# A nanobody against S-adenosylmethionine decarboxylase proenzyme

The surface this nanobody covered on S-adenosylmethionine decarboxylase proenzyme comprised a helix, its neighboring loops and the strand that followed. Charged side chains lay there alongside aromatic ones.

Target: MKKVLGEHLIIELYNCDPKILNNKDEIETILKKAAVESGSTVVGSVSHKFSPQGVSVATLIAESHLAIHTWPEHRYAAVDIFTCGDEADPSEAYRYIKDALKAEGWYVREMQRGLHSIQSDRLYLKL

Starting nanobody: QVQLVESGGSLVQPGGSLRLSCAASGRTKRIVTMGWFRQAPGKEREFVAAIFWLSGSTNYADSAKGRFTLSRDNTKNTVYLQMNSLKPDDTAVYYCAADTVDGSEGRLYNLRYWGQGTQVTVSS

Predicted starting complex, target first:
């Protein structure tokens, strides 16, 4: 049996509000609040706004991290949420972010992270 | 799992008003959006209105703007569709729909959970 150490959500958000997507301070606030909604403790955050548009934020939590990259010109955000332990619920962070960006389409892939069976878990990277 | 029950569908005269309601039960704390769709005889189902559950932000189809108002009861898992200035073209079965955070994909215009529908008839 695999031992799961963390849960990683890889998230696509489509047709979001482009004014929100291009607002660095608002995006950073959204991620901090999303972390709190997941039951996580925010440790720190860094953010950057690109020219001519687009925002990146990484929020460090006691249980791992949240990150977002936005493309206002495509009304699109790429989000990842990684949580460790049994107490945090990354789906609540995802729920908060989706609502706050007013996303009209979404796709989520979940990856369980941890100790995989050696015999069943061989990865070959293909470019 | 979310279960949805619509009510309020009726026969009304053109120019009249109706208020539809939709009550959600089950795992309602997981809801991310709720809305209304309609299907007229011989036509495809179409989006009418939806609400983003946490923020309360609303989205309306062009055919509904200015005439229909979507609202929610903050103390219940219920949404209401107030329909004013009804026209014969509004005759349809109206469906409540919802989505939750548990799905791997979704769109505002194609939600996962559906009610049984309530008939609205506007007689000309």
């Amino acid at each position: 049996m695999k031992k799961v150490l963390g849960e990683h959500l890889i998230i696509e958000l489509y047709n979001c509000d482009p004014k929100i997507l291009n607002n660095k301070d608002e995006i950073e606030t959204i991620l901090k609040k999303a972390a709190v909604e997941s039951g996580s403790t925010v440790v720190g955050s860094v953010s950057h706004k690109f020219s001519p548009q687009g925002v990146s934020v990484a929020t460090l939590i006691a249980e791992s991290h949240l990150a977002i990259h936005t493309w206002p010109e495509h009304r699109y955000a790429a989000v990842d949420i990684f949580t460790c332990g049994d107490e945090a619920d990354p789906s609540e962070a995802y729920r908060y972010i989706k609502d706050a960006l007013k996303a009209e389409g979404w796709y989520v892939r979940e990856m369980q992270r941890g100790l995989h069976s050696i015999q069943s878990d061989r990865l070959y990277l293909k470019l | 799992q979310v279960q949805l029950v619509e009510s309020g569908g009726s026969l009304v005269q053109p120019g009249g008003s109706l208020r539809l309601s939709c009550a959600a039960s089950g795992r309602t704390k997981r809801i991310v959006t709720m809305g209304w769709f309609r299907q007229a005889p011989g036509k495809e189902r179409e989006f009418v209105a939806a609400i983003f559950w946490l923020s309360g932000s609303t989205n309306y189809a062009d055919s509904a703007k200015g005439r229909f108002t979507l609202s929610r009861d903050n103390t219940k898992n219920t949404v209401y569709l107030q329909m004013n200035s009804l026209k014969p073209d509004d005759t349809a079965v109206y469906y409540c729909a919802a989505d939750t955070v548990d799905g791997s994909e979704g769109r505002l215009y194609n939600l996962r959970y559906w009610g049984q529908g309530t008939q609205v008839t506007v007689s000309s």

Every structure and every gain, loss or tie described here was computed, not measured. Nanobody numbering is sequential, with no antibody scheme applied. Each round was built on the incumbent, the best design up to that point, and compared with it.

## The loops flanking the helix

We began with p.Arg30Asp in CDR1, where the arginine formed salt bridges with target Asp89 and Glu92 and a hydrogen bond to Ser91. According to the structural model, the change greatly decreased binding. No reliable pose emerged, probably because a negative charge now faced two acidic residues.

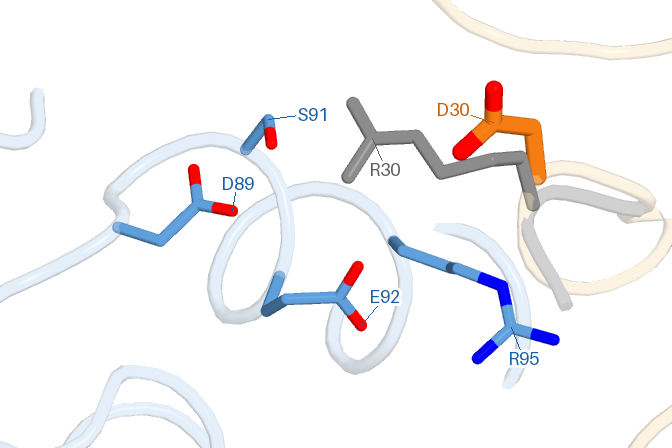
The p.Arg30Asp change, overlaid on the earlier pose near target Asp89, Ser91 and Glu92, with the old side chain gray, the new one orange and target residues blue. Each close-up shows one of several predicted models, with close polar atoms joined by dashes; the discussion ignores those that don't recur across predictions.

The next round paired p.Phe52Tyr with p.Ser104Thr. Phe52, in CDR2, rested against target Lys102 and Ala103, while Ser104, in CDR3, shared a backbone hydrogen bond with target Val108. Owing to the pair, the modelled complex weakened sharply, and its arrangement became uncertain. An added hydroxyl might have crowded position 52, but this round could not separate the changes.

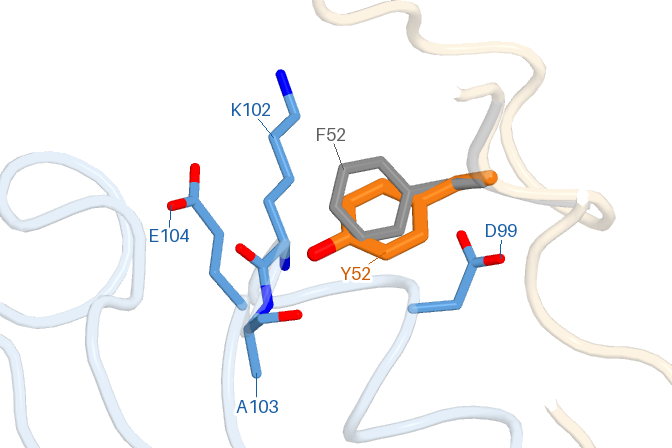
The p.Phe52Tyr change, overlaid on the earlier pose near target Lys102 and Ala103.

## The strand and the edges of the interface

Then came p.Arg107Ser, at a CDR3 residue that only grazed target Glu104, Gly105 and Trp106. Should this change be made, the prediction ran, recognition would improve greatly, and the variant became the incumbent. Serine grazed the same residues, so contacts did not explain the gain. Perhaps a small side chain let the loop settle more easily against the strand.

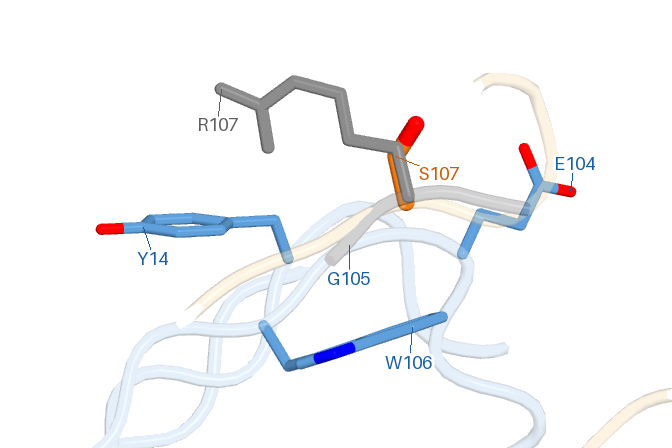
The p.Arg107Ser change beside target Glu104, Gly105 and Trp106.

Now p.Ser104Thr was tried alone, at the backbone link to target Val108. With it in place, the modelled target was engaged about as well as by the incumbent, which stayed. The bond survived, as suited a main-chain interaction. This cast suspicion on Tyr52 in the earlier pair, although the background had since changed.

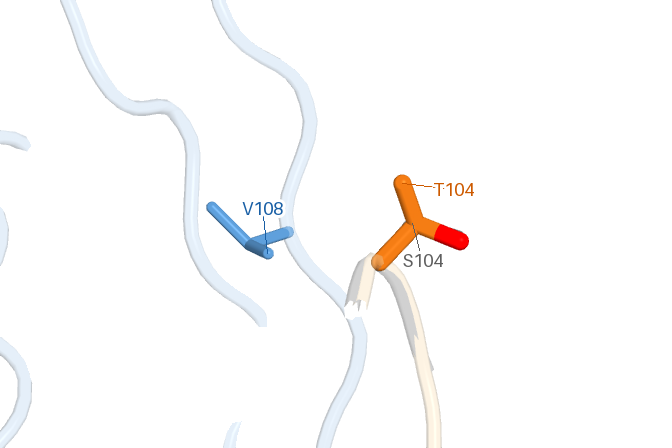
The p.Ser104Thr change beside target Val108.

In CDR1, p.Lys29Arg replaced a lysine with a backbone hydrogen bond to target Arg95. Compared with the incumbent, it was predicted to roughly preserve affinity, and it was not adopted. Arginine kept both the bond and the positive charge, which probably accounted for the tie.

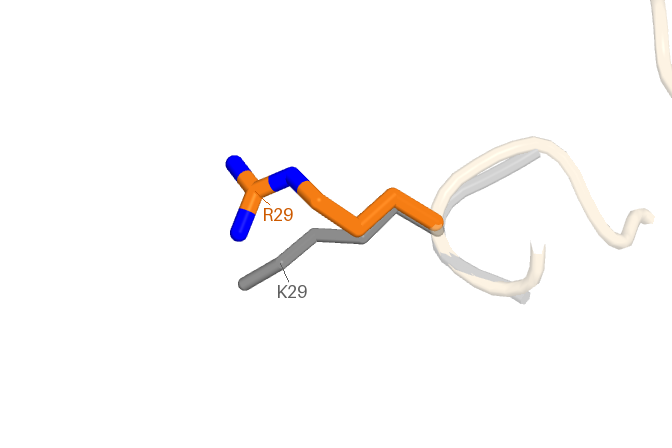
The p.Lys29Arg change, with no target residue near enough to draw.

Next, p.Trp53Tyr came with p.Tyr109His. Trp53, in CDR2, made a backbone hydrogen bond to target Asp99, and Tyr109, in CDR3, lay against and hydrogen-bonded to target Glu104. On this prediction, the pair would make binding weaker. Tyr53 merely brushed target Arg95 and Asp99, His109 held no stable contact, and binder Leu54 lost touch with target Tyr96. Either smaller ring could have loosened the fit.

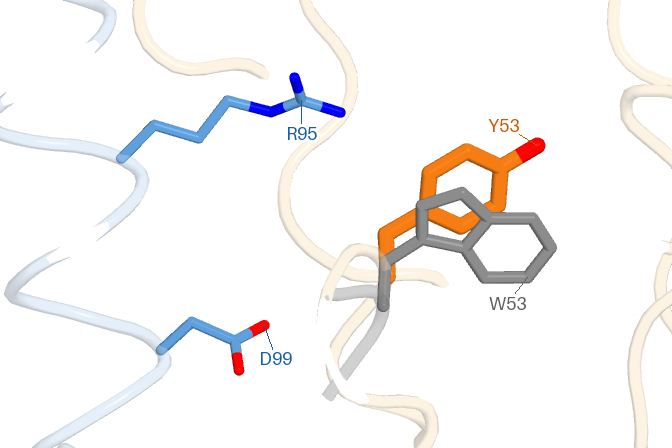
The p.Trp53Tyr change beside target Arg95 and Asp99.

## CDR3 across the helix and strand

Binder Val101 nestled against Ser91, Tyr94 and Arg95 of the target helix, and p.Val101Ser was tested there. According to the model, binding fell steeply. No dependable pose remained, and a small polar serine was likely a poor substitute for valine's nonpolar bulk.

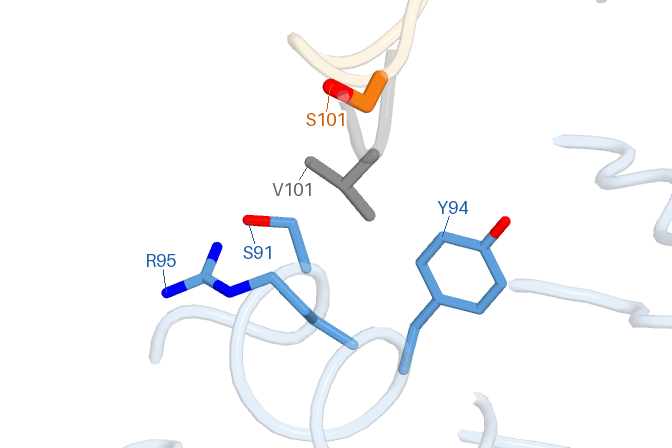
The p.Val101Ser change beside target Ser91, Tyr94 and Arg95.

The change p.Leu108Asp altered a residue that leaned on target Glu104 and paired with its backbone. Owing to this change, the predicted complex weakened severely. The model could not place the binder with confidence, plausibly because aspartate removed nonpolar packing and brought like charges together.

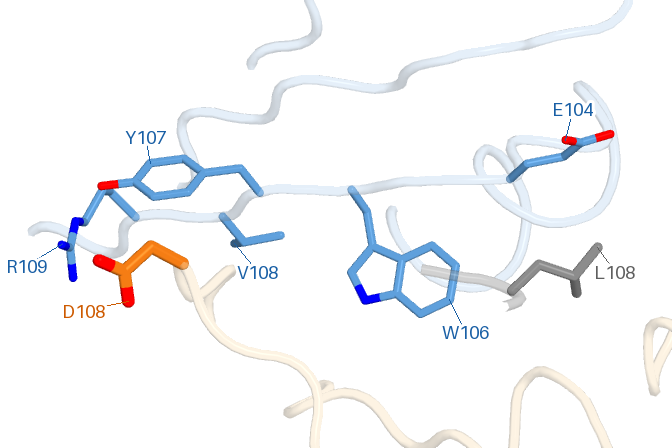
The p.Leu108Asp change, overlaid on the earlier pose near target Glu104 and Trp106.

With p.Ser107Tyr we returned to the residue skimming target Glu104, Gly105 and Trp106. Recognition was expected to deteriorate greatly should it be made. There was no trustworthy pose, but tyrosine and arginine had both fared much worse than serine, suggesting that bulk was unwelcome here.

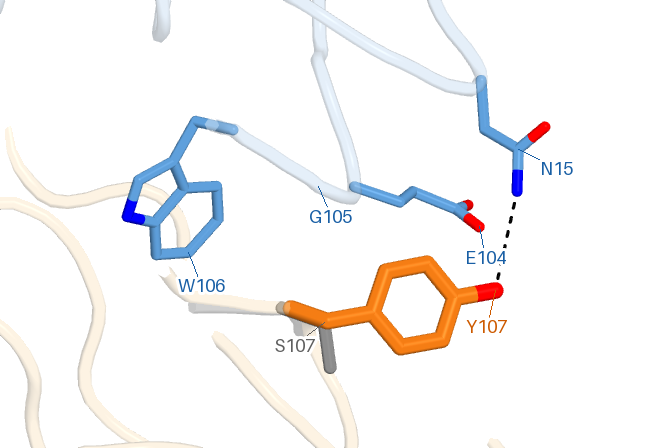
The p.Ser107Tyr change beside target Glu104, Gly105 and Trp106.

## CDR2 at the end of the helix

Next was p.Phe52Ile, replacing the ring that lay on target Lys102 and Ala103. With isoleucine in place, the modelled target was engaged far less well than by the incumbent, and the pose was unresolved. Hydrophobicity alone seemed insufficient, and the site may have suited a flat ring without a hydroxyl.

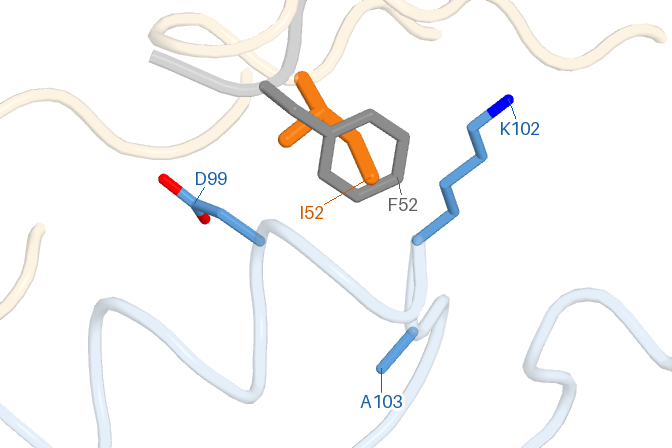
The p.Phe52Ile change beside target Asp99, Lys102 and Ala103.

One round combined p.Leu54Thr and p.Ser104Asp. Leu54 sat against target Arg95, Tyr96 and Asp99, with a backbone hydrogen bond to the last, while Ser104 paired with target Val108. Compared with the incumbent, the combination was predicted to reduce affinity drastically. No convincing pose was found, and either reduced packing at 54 or the new charge at 104 could have been responsible.

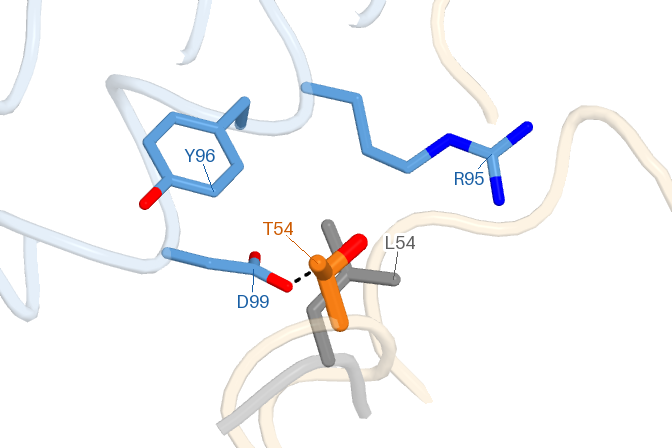
The p.Leu54Thr change beside target Arg95, Tyr96 and Asp99.

At the same contact with target Arg95, Tyr96 and Asp99, p.Leu54Tyr was tried alone. On this prediction, it would make binding much weaker. Tyrosine kept leucine's contacts, but binder Trp53 lost its backbone hydrogen bond to target Asp99. The ring may have nudged the loop aside, though one bond hardly explained so large a drop.

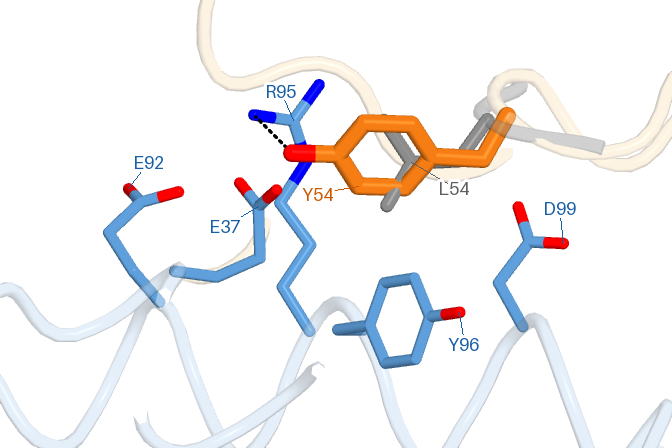
The p.Leu54Tyr change beside target Arg95, Tyr96 and Asp99.

## Around the strand's tryptophan and the helix face

The nanobody's own Asp99, in CDR3, rested on target Trp106 and was the site of p.Asp99Tyr. According to the structural model, binding decreased greatly, leaving no credible pose. Tyrosine might have been too large, or aspartate might have helped shape the loop.

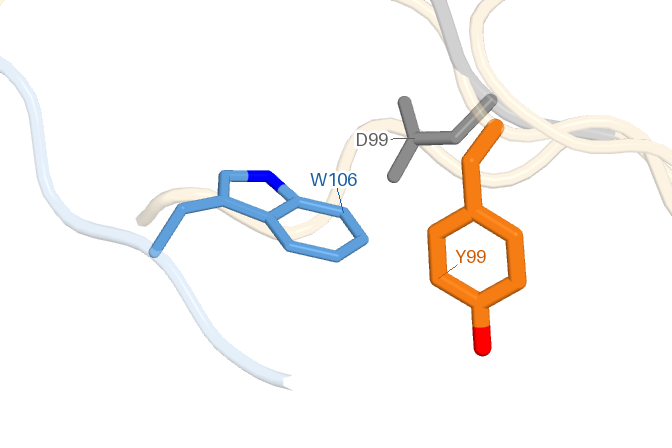
The p.Asp99Tyr change, overlaid on the earlier pose near target Trp106.

Then p.Ser104Lys joined p.Ser107Gln. The first serine was backbone-bonded to target Val108, and the second lightly touched target Glu104 through Trp106. Owing to these changes, the computed complex weakened markedly and had no settled arrangement. A longer residue at 107 fitted the earlier concern about bulk, but lysine could equally have contributed.

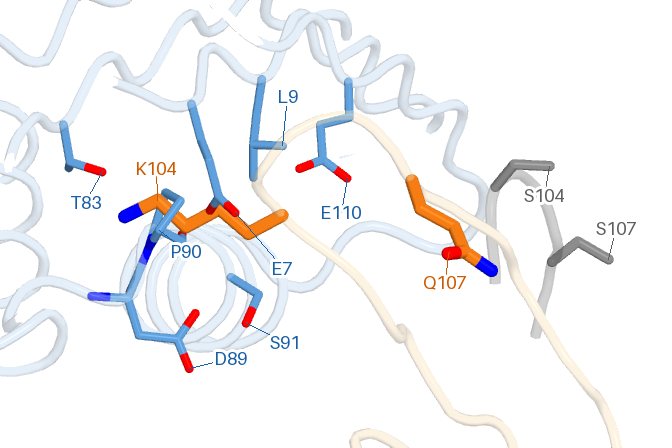
The p.Ser104Lys and p.Ser107Gln changes, overlaid on the earlier pose with target Asp89, Ser91 and Glu110 among the residues drawn.

Another pair, p.Arg30Glu and p.Leu54Met, replaced the arginine bridging target Asp89 and Glu92 and the leucine lying on target Arg95, Tyr96 and Asp99. Should both be made, recognition was forecast to deteriorate severely. The pose was again in doubt. Charge repulsion at 30 was a plausible cause, as with aspartate, though methionine was never tested alone.

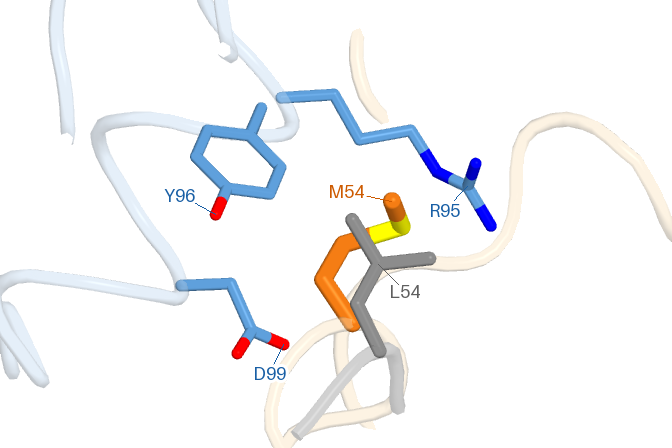
The p.Leu54Met change, overlaid on the earlier pose near target Arg95, Tyr96 and Asp99.

We then saw p.Thr33Val with p.Leu108Ile. Thr33, in CDR1, scarcely reached target Trp106, while Leu108 pressed on target Glu104 and bonded to its backbone. With both changes in place, the modelled target was engaged better than by the incumbent, and this variant took over. Val33 still only grazed Trp106, whereas Ile108 kept leucine's contacts and also packed against that tryptophan. More nonpolar cover for the ring probably helped, but neither change could be credited alone.

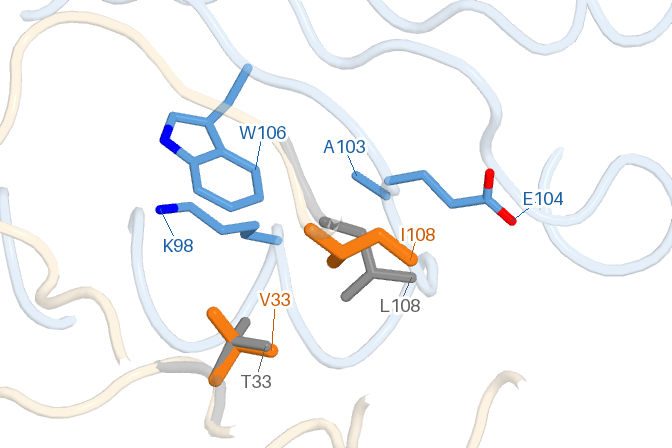
The p.Leu108Ile and p.Thr33Val changes beside target Lys98, Ala103, Glu104 and Trp106.

In CDR3, p.Val101Pro accompanied p.Gly106Ser. Val101 met target Ser91, Tyr94 and Arg95, and Gly106 shared a backbone hydrogen bond with target Trp106. Compared with the incumbent, the pair was predicted to reduce affinity greatly, and no firm pose emerged. Both changes restricted the backbone, so either might have distorted the loop.

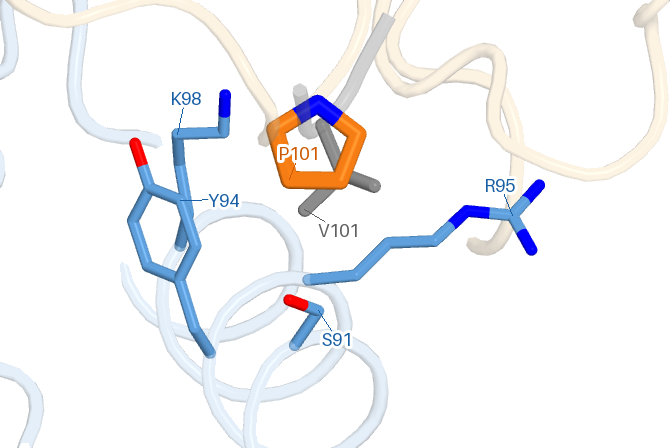
The p.Val101Pro change beside target Ser91, Tyr94, Arg95 and Lys98.

## The interface as a whole

The best design carried p.Thr33Val, p.Arg107Ser and p.Leu108Ile. It was predicted to bind far better than the starting nanobody, with a confidently modelled interface.

Final nanobody: QVQLVESGGSLVQPGGSLRLSCAASGRTKRIVVMGWFRQAPGKEREFVAAIFWLSGSTNYADSAKGRFTLSRDNTKNTVYLQMNSLKPDDTAVYYCAADTVDGSEGSIYNLRYWGQGTQVTVSS

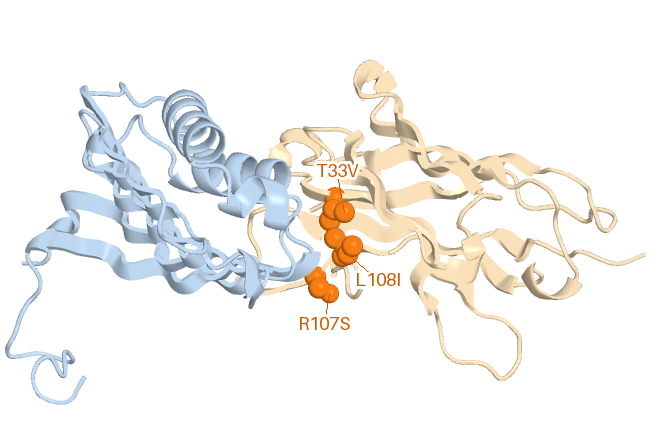
The final complex, with the target pale blue, the binder pale orange and side chains differing from the start as orange spheres.

Along the target helix, the predictions favored a positive binder Arg30 facing Asp89 and Glu92, a compact nonpolar Val101 against Tyr94 and Arg95, and leucine at 54. They also favored Phe52 against target Lys102 and Ala103, with the CDR2 backbone bonded to target Asp99.

Along the strand, they favored backbone pairing through binder positions 104, 106 and 108, a small serine at 107, and nonpolar Ile108 and Val33, tested only together, near target Trp106. Threonine at binder position 104 and arginine at 29 were tolerated.

They argued against acids at binder positions 30 and 108, serine at 101, isoleucine at 52, and tyrosine at 54, 99 or 107. On evidence from paired changes only, they also favored keeping binder Trp53, Gly106 and Tyr109.